# Substitutions in an antibody Fv designed against UPF0435 protein AUC31_05210

The target is UPF0435 protein AUC31_05210 from Bacillales: MDLSKQSPENVDFMIEEIKTKLRMVNVDAMKAEHFNTSEYEDLREIYEMVKNRDNFSPNEMQAIASELGSLRK

The starting Fv, numbered sequentially along its heavy chain (HC) and light chain (LC): VH: QVQLVQSGAEVKKPGSSVKVSCKASGGTSNSNIVSWVRQAPGQGLEWMGWIRTDDGTTNYAQKFQGRVIITADESSNTAYMELNSLKSEDTAVYYCAKEDFDYIGGGIISFIRGFAIWGQGTMVTVSS VL: DIVLTQTPLSLPVSLGDQASISCRSSQSLNDRKAIYRFHWYLQKPGQSPKLLIYKASNRASGVPDRFSGSGSGTDFTLKISRVEAEDLGVYFCSQSLENRRYTFGAGTKLELK

Folding the sequences together gives this model.
Amino acid sequence: MDLSKQSPENVDFMIEEIKTKLRMVNVDAMKAEHFNTSEYEDLREIYEMVKNRDNFSPNEMQAIASELGSLRK
Amino acid sequence: QVQLVQSGAEVKKPGSSVKVSCKASGGTSNSNIVSWVRQAPGQGLEWMGWIRTDDGTTNYAQKFQGRVIITADESSNTAYMELNSLKSEDTAVYYCAKEDFDYIGGGIISFIRGFAIWGQGTMVTVSS
Amino acid sequence: DIVLTQTPLSLPVSLGDQASISCRSSQSLNDRKAIYRFHWYLQKPGQSPKLLIYKASNRASGVPDRFSGSGSGTDFTLKISRVEAEDLGVYFCSQSLENRRYTFGAGTKLELK
């Protein structure tokens, strides 16, 4: 996956990977269509942080989810 | 904590180019983005662009588009800023800077979106 | 590009005074996003800028509690409850709303009367 190019497909990929890592179920509001193109680089930072870790505390999951929510439309 | 160390001061003639280096050392950073900001004597701060050091993606301020080239060498943890066709107006201190993430006790993460880490600055003087 | 207008450009004070610096953005996308992308820096003579306030109101590490930031939408304020000598210098506001494309205010010089 070449994330250096912004695309809706790359946004969907990153969101789904974050949801999987944080075990976020039934969160339709965390779909690519809910994110502006101006938020791509900030979303990618969350993704890169999350992909490099295997374990998250409940507080860490909540903080990451909150930051992700701040990027929504 | 990551430290950003820049190359030394330079004196250049109009029409020439300058390339400033910024080496990251001494710690771990959660961000792969390095920004460049300049400051002419007695003036404010002017963002020039950033590079994503892991894949080379760049974003340049419109004012510098076509004159600035930002590159990185991931193997040496060093970013570079090259400014071409220098004029006297390009006399400035050039900074590299990074955002960072902050971990608060109890497993809480705080995302700092401002430039928490700055290089020491590189004075570039353009004169005939 | 988003323009940040700082007022005043020069703020003469006596030590112990309360100081207030304003920064207005030319564009508002949404209050929450503006807050997340709005920061304040202090630059002392001969030094690199130092992050003072991030996300409009959070003090960076080591910043005394006499500094406070507030605001939303297009209007942001930095306050110093009791100015000390170490607070003198130039204050810059900044924003990075669109893919980390930064702009800065022109700066406010906090100086002794």

All structures and binding effects here are model predictions, and experiments might show something different.

## Threonine in place of HC Ser31, asparagine in place of HC Arg113, glycine in place of LC Arg32

HC Ser31 hydrogen-bonds to Glu45 (residues without HC or LC are the target's). HC Arg113 forms salt bridges with Asp42 and Glu67, and LC Arg32 touches Gly69 and Ser70. Is binding diminished in this variant?

No, predicted binding is about the same, and the starting design remains the template for further substitutions. The threonine only grazes Glu45, and the other two positions lose contact. HC Arg52 trades Glu48 for Glu41 and HC Phe111 reaches Ile46, which may compensate.

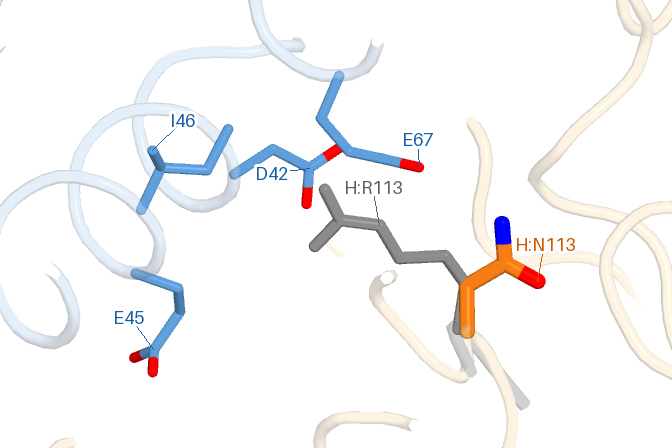
Asparagine in place of HC Arg113 near Asp42 and Glu67, with the old side chain gray, the new one orange and target residues blue. Dashes in these pictures mark polar contacts in a single prediction; the text follows the consensus of the predictions, so the two can differ.

## Valine in place of HC Thr57

HC Thr57 brushes Ser4 and Arg44. Does valine give better affinity than the template has?

Yes, predicted affinity is better, and this becomes the template. Valine, similar in shape but nonpolar, only skims Ser4, so the benefit may be indirect: HC Arg52 now bonds to Glu41 and the Ser4 backbone, and HC Ile33 meets Glu41.

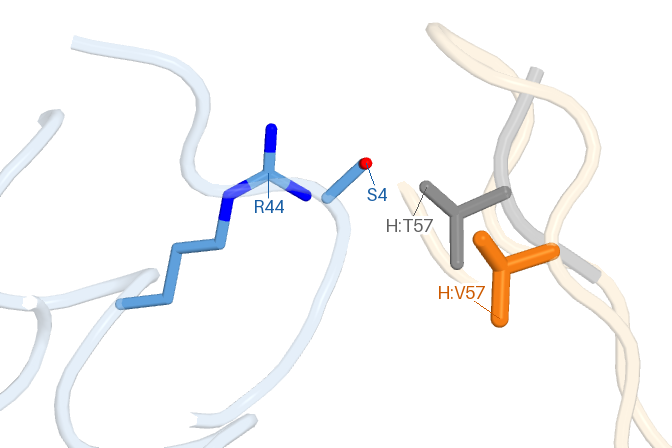
Valine in place of HC Thr57, with Ser4 and Arg44.

## Leucine in place of HC Arg52, valine in place of HC Ile108, isoleucine in place of LC Leu97

HC Arg52 holds Glu41 and the Ser4 backbone while lying against Arg44. HC Ile108 grazes Glu60, and LC Leu97 grazes Ser38 and Glu39. Would these changes mature affinity?

No, they sharply erode predicted affinity, and the variant cannot be placed reliably on the target. Losing the arginine's polar bonds is the likeliest cause, since the other substitutions are conservative and peripheral.

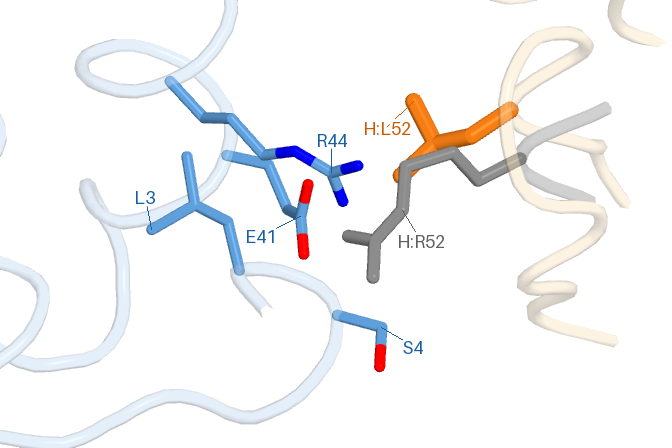
Leucine in place of HC Arg52, with Ser4, Glu41 and Arg44.

## Lysine in place of HC Arg52, valine in place of HC Ile109

HC Arg52 bridges to Glu41, while HC Ile109 rests against Met49, Glu60 and Ile64. Should this pair be avoided?

Yes, predicted binding drops steeply. Lysine keeps the salt bridge but misses the Ser4 backbone, and the shorter valine only skims Glu60 and Ala63. Either loss could be responsible.

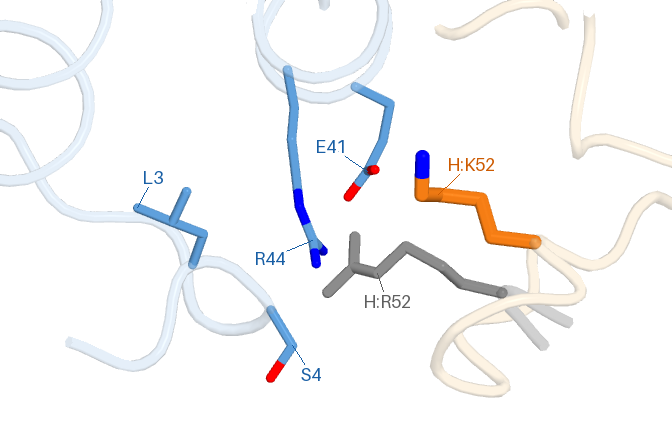
Lysine in place of HC Arg52, with Ser4, Glu41 and Arg44.

## Arginine in place of HC Glu99, glutamine in place of LC Tyr36

HC Glu99 sits near the like-charged Asp42 and Glu45. LC Tyr36 hydrogen-bonds to Asp42 and Glu67 and touches Ser70 and Leu71. Is binding diminished here?

No, predicted binding is enhanced, and both substitutions enter the template. HC Arg99 forms salt bridges with Asp42 and Glu45, while the glutamine keeps only Ser70. Turning repulsion into attraction plausibly outweighs the lost tyrosine contacts.

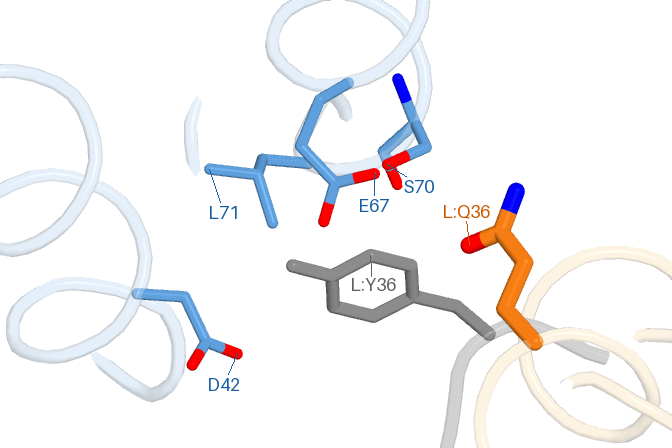
Glutamine in place of LC Tyr36, with Asp42, Glu67, Ser70 and Leu71.

## Tyrosine in place of HC Ser31, leucine in place of LC Glu98

HC Ser31 lies against Glu45, and LC Glu98 against Ser38. Does this pair improve on the template's affinity?

No, predicted affinity is much poorer, and the template stands. Tyrosine bonds to Glu41 and touches Arg44, Glu45 and Glu48, but leucine leaves Ser38 and LC Asn99 loses its backbone bond there. The loosened LC loop may cost more than tyrosine adds.

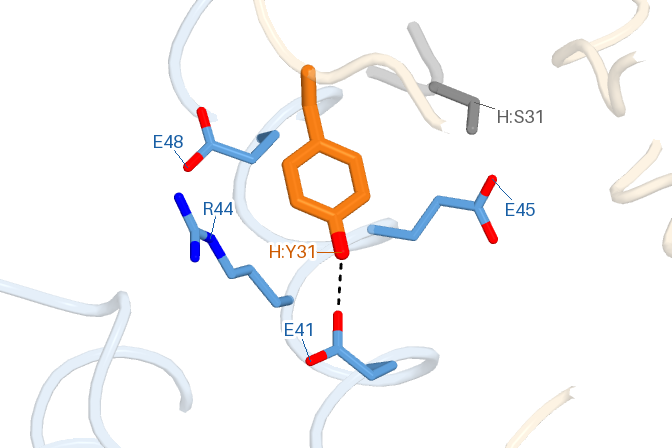
Tyrosine in place of HC Ser31 near Glu41, Arg44, Glu45 and Glu48, with the old binder laid onto the new pose.

## Leucine in place of HC Asn30, tyrosine in place of HC Asp55, glutamate in place of LC Asp31

HC Asn30 touches Met49, HC Asp55 pairs with Arg44, and LC Asp31 makes no lasting contact. Would this count as affinity maturation?

No, modelled affinity erodes badly. Leucine loses Met49, and the glutamate stays out of contact. Tyrosine touches Ser4 and hydrogen-bonds to Arg44, probably a poor substitute for a complementary charge.

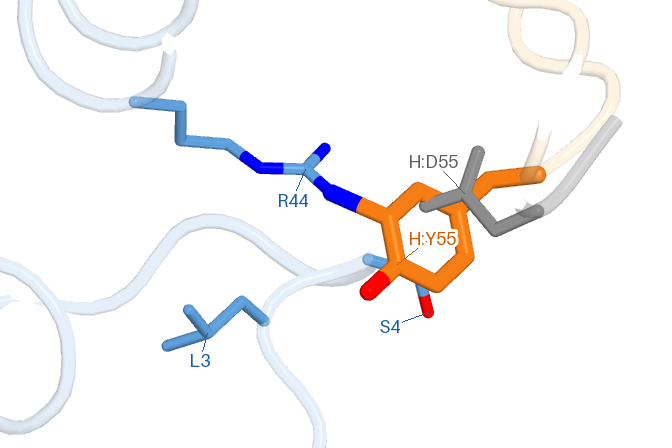
Tyrosine in place of HC Asp55, with Ser4 and Arg44.

## Tyrosine in place of HC Arg113, arginine in place of LC Glu98

HC Arg113 bridges to Asp42 and Glu67 and bonds to Ser70, while LC Glu98 touches Ser38. Are these substitutions best avoided?

Yes, computed binding falls a long way. Tyrosine still meets both acids, without a charge, and the new arginine still touches Ser38. Lost salt bridges may contribute, but the earlier asparagine variant tolerated that loss, so the cause is uncertain.

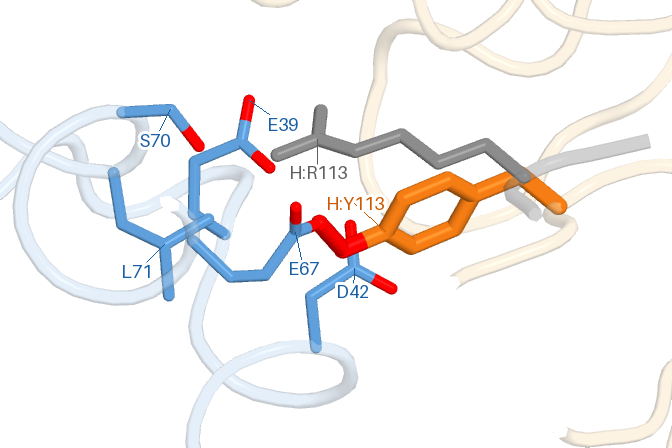
Tyrosine in place of HC Arg113, with Asp42, Glu67 and Ser70.

## Glycine in place of HC Arg52, serine in place of HC Arg99

HC Arg52 pairs with Glu41, and HC Arg99 with Asp42 and Glu45. Is binding diminished in this variant?

Yes, predicted binding is greatly diminished, and no dependable bound arrangement emerges. Removing both positive charges probably leaves this acidic helix poorly anchored.

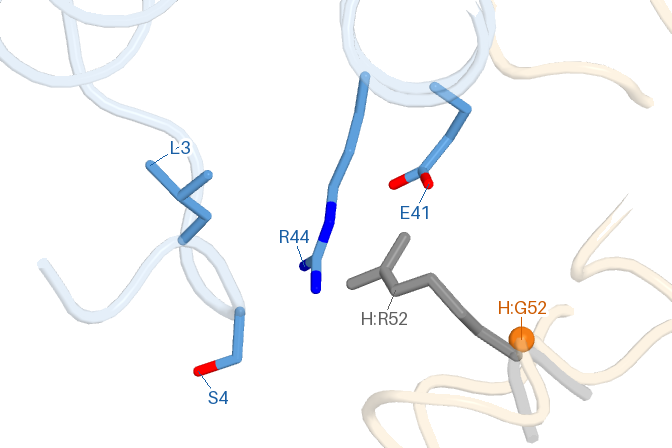
Glycine in place of HC Arg52 near Glu41 and Arg44, with the variant laid onto the earlier design's pose.

## Glutamate in place of HC Arg99, glutamine in place of LC Arg100

Both arginines form salt bridges with Asp42 and Glu45, and LC Arg100 also leans on Glu41. Does this variant have better affinity than the template?

No, its expected affinity is far poorer. Glutamine still hydrogen-bonds to both acids, but glutamate puts a negative charge back beside them, likely restoring the repulsion.

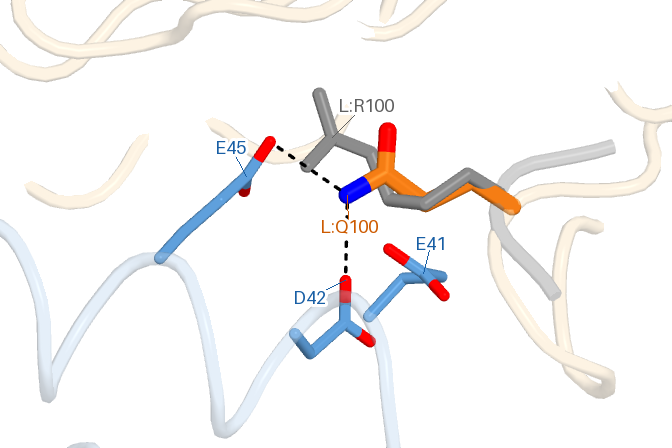
Glutamine in place of LC Arg100, with Glu41, Asp42 and Glu45.

## Isoleucine in place of HC Phe101, proline in place of HC Ile109, glutamine in place of LC Arg100

HC Phe101 touches Met49, HC Ile109 now only grazes Ala63, and LC Arg100 engages Glu41, Asp42 and Glu45. Would these be affinity-maturing changes?

Yes, predicted affinity matures, and all three join the template. Isoleucine covers Glu45 and Met49, and proline fits against Met49, Glu60 and Ala63. Glutamine bonds to Asp42 and the Glu41 backbone.

A closer fit around Met49 may explain the gain, though no substitution is isolated. Since glutamine is tolerated here, the previous loss points toward HC Glu99.

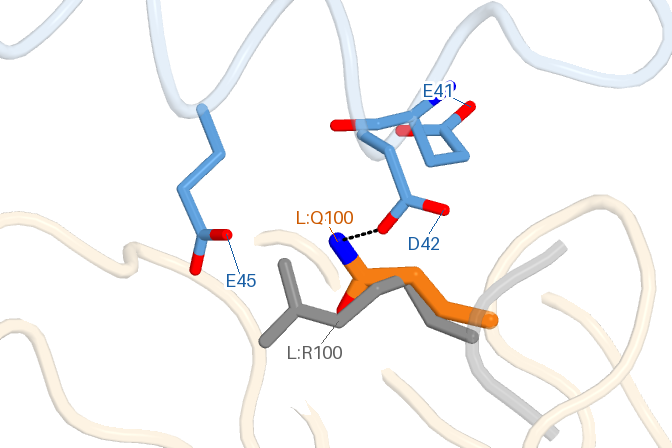
Glutamine in place of LC Arg100, with Glu41, Asp42 and Glu45.

## Isoleucine in place of HC Tyr103, glycine in place of HC Arg113, serine in place of LC Arg32

HC Tyr103 touches Met49 and bonds to Arg53 and Glu60. HC Arg113 holds Glu67 and Ser70, and LC Arg32 bonds to the backbone of Ser70, Arg72 and Lys73. Should this set be avoided?

Yes, predicted binding drops sharply. Isoleucine only skims Glu60, and the other two lose contact. Both arginines were replaced earlier without net cost, so the tyrosine may matter most, or the interface may now rely more on them.

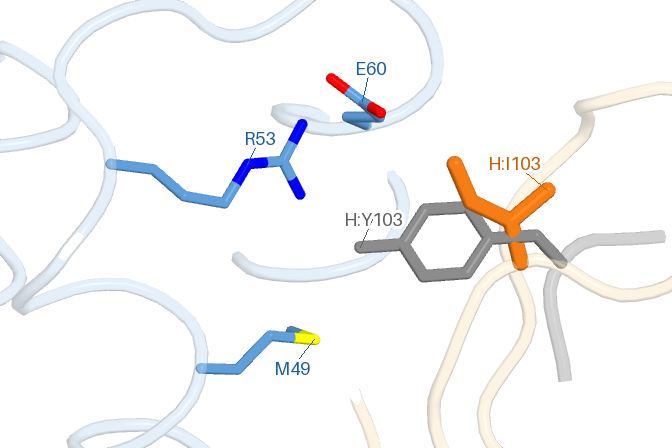
Isoleucine in place of HC Tyr103, with Met49, Arg53 and Glu60.

## Methionine in place of HC Ile101, leucine in place of HC Phe111, arginine in place of LC Lys33

HC Ile101 covers Glu45 and Met49, and HC Phe111 spans Ile46, Met49, Ile64 and Glu67. LC Lys33 binds Glu39 and the backbone of Leu71 and Arg72. Is binding diminished?

Yes, in the model it is, so the template stays. Methionine keeps only Met49, and leucine only Ile46. Arginine retains Glu39 but trades the backbone bonds for Ser38. Thinner nonpolar contact and a looser hold on the target's tail could both contribute.

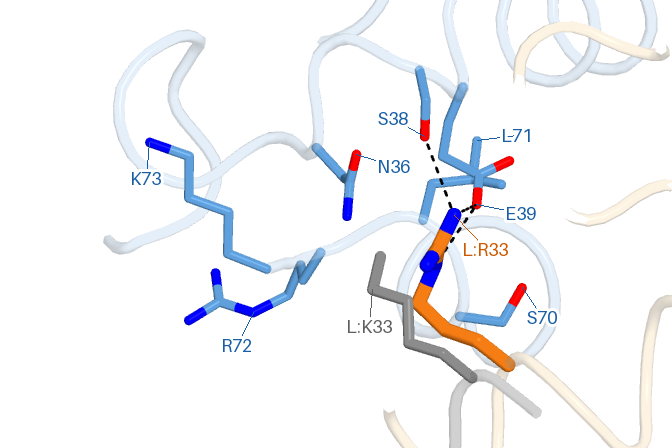
Arginine in place of LC Lys33, with Ser38, Glu39, Leu71 and Arg72.

## Serine in place of HC Ile104

HC Ile104 has no persistent contact with the target. Does serine give better affinity?

No, predicted affinity is about equal, and the template keeps isoleucine. Serine makes no contact either, which probably explains the indifference.

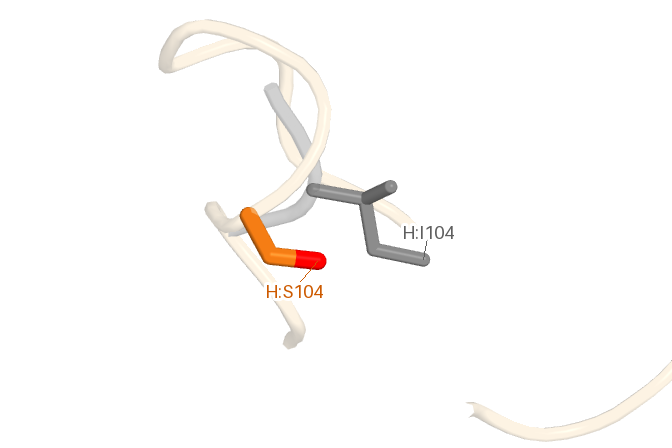
Serine in place of HC Ile104, with no target residue close enough to draw.

## Valine in place of HC Ile101, alanine in place of HC Pro109, tryptophan in place of HC Arg113

HC Ile101 and HC Pro109 both touch Met49, while HC Arg113 holds Glu67 and Ser70. Would this combination mature affinity?

No, it severely erodes predicted affinity. Tryptophan reaches Asp42, Glu45 and Ile46 and bonds to Glu67, but valine only grazes Met49 and alanine only Ala63. The smaller side chains likely leave Met49 poorly covered.

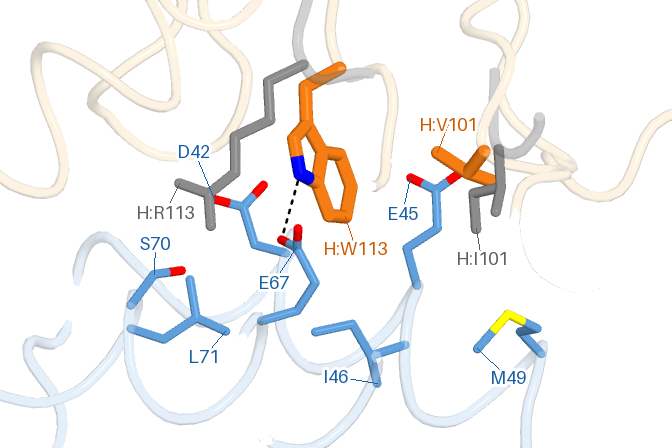
Tryptophan in place of HC Arg113 and valine in place of HC Ile101, with Asp42, Glu45, Ile46, Met49 and Glu67.

## Isoleucine in place of HC Arg52, alanine in place of HC Asp54

HC Arg52 binds Glu41 and the Ser4 backbone. Both it and HC Asp54 sit near a like charge, Arg44 and Glu48 respectively, and the aspartate also pairs with Arg44. Should the pair be avoided?

Yes, predicted binding drops heavily. Isoleucine touches only Arg44, and alanine skims Arg44 and Glu48. Relieving the repulsions apparently cannot repay the lost salt bridges.

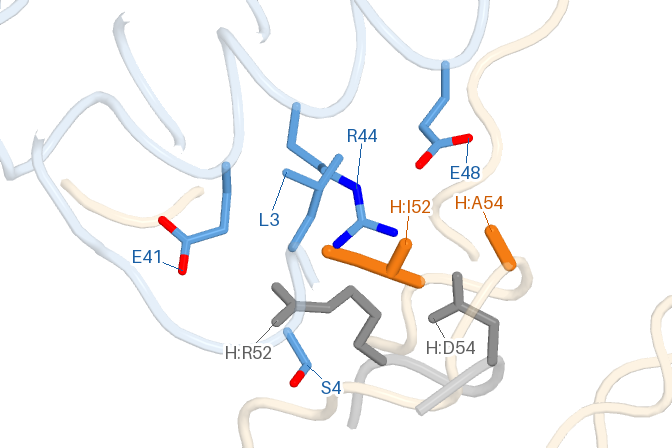
Isoleucine in place of HC Arg52 and alanine in place of HC Asp54, with Ser4, Glu41, Arg44 and Glu48.

## What this target wants from a binder

The best design carries HC Val57, HC Arg99, HC Ile101, HC Pro109, LC Gln36 and LC Gln100. It is predicted to bind far better than the start, with moderate confidence in the interface.

Its sequence: VH: QVQLVQSGAEVKKPGSSVKVSCKASGGTSNSNIVSWVRQAPGQGLEWMGWIRTDDGVTNYAQKFQGRVIITADESSNTAYMELNSLKSEDTAVYYCAKRDIDYIGGGIPSFIRGFAIWGQGTMVTVSS VL: DIVLTQTPLSLPVSLGDQASISCRSSQSLNDRKAIQRFHWYLQKPGQSPKLLIYKASNRASGVPDRFSGSGSGTDFTLKISRVEAEDLGVYFCSQSLENQRYTFGAGTKLELK

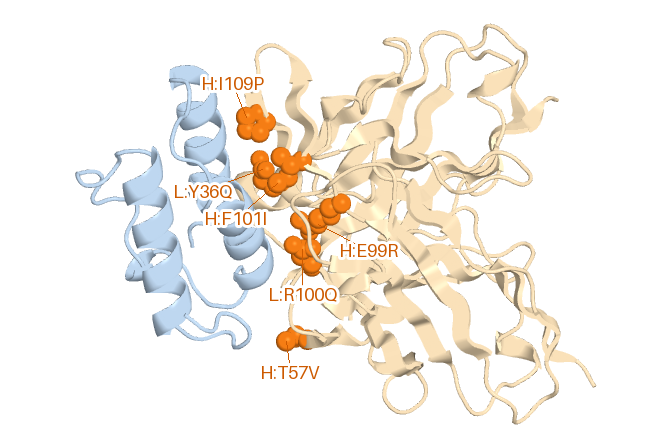
The final complex, with the target pale blue, the binder pale orange and side chains that differ from the start as orange spheres.

The predictions favor matching charges along the target's acidic helix: HC Arg52 at Glu41, HC Arg99 at Asp42 and Glu45, and HC Asp54 and HC Asp55 at the basic Arg44. Every variant replacing HC Arg52 fares far worse, even with lysine, although each carries other changes. Neutral glutamine suffices at LC 100.

Around Met49, they favor close nonpolar contact from HC Ile101, HC Pro109 and HC Phe111, with HC Tyr103 adding hydrogen bonds. Valine is preferred over threonine at HC 57. LC Arg32, LC Lys33 and HC Arg113 supply long, basic side chains for Glu39, Glu67 and the target's tail, though their individual worth is less clear.

They disfavor an acid at HC 99 and smaller side chains around Met49. Variants that replace LC Glu98, or put aromatics at HC 31, HC 55 or HC 113, also do poorly in the combinations tried, so extra contacts alone are no guide to predicted affinity.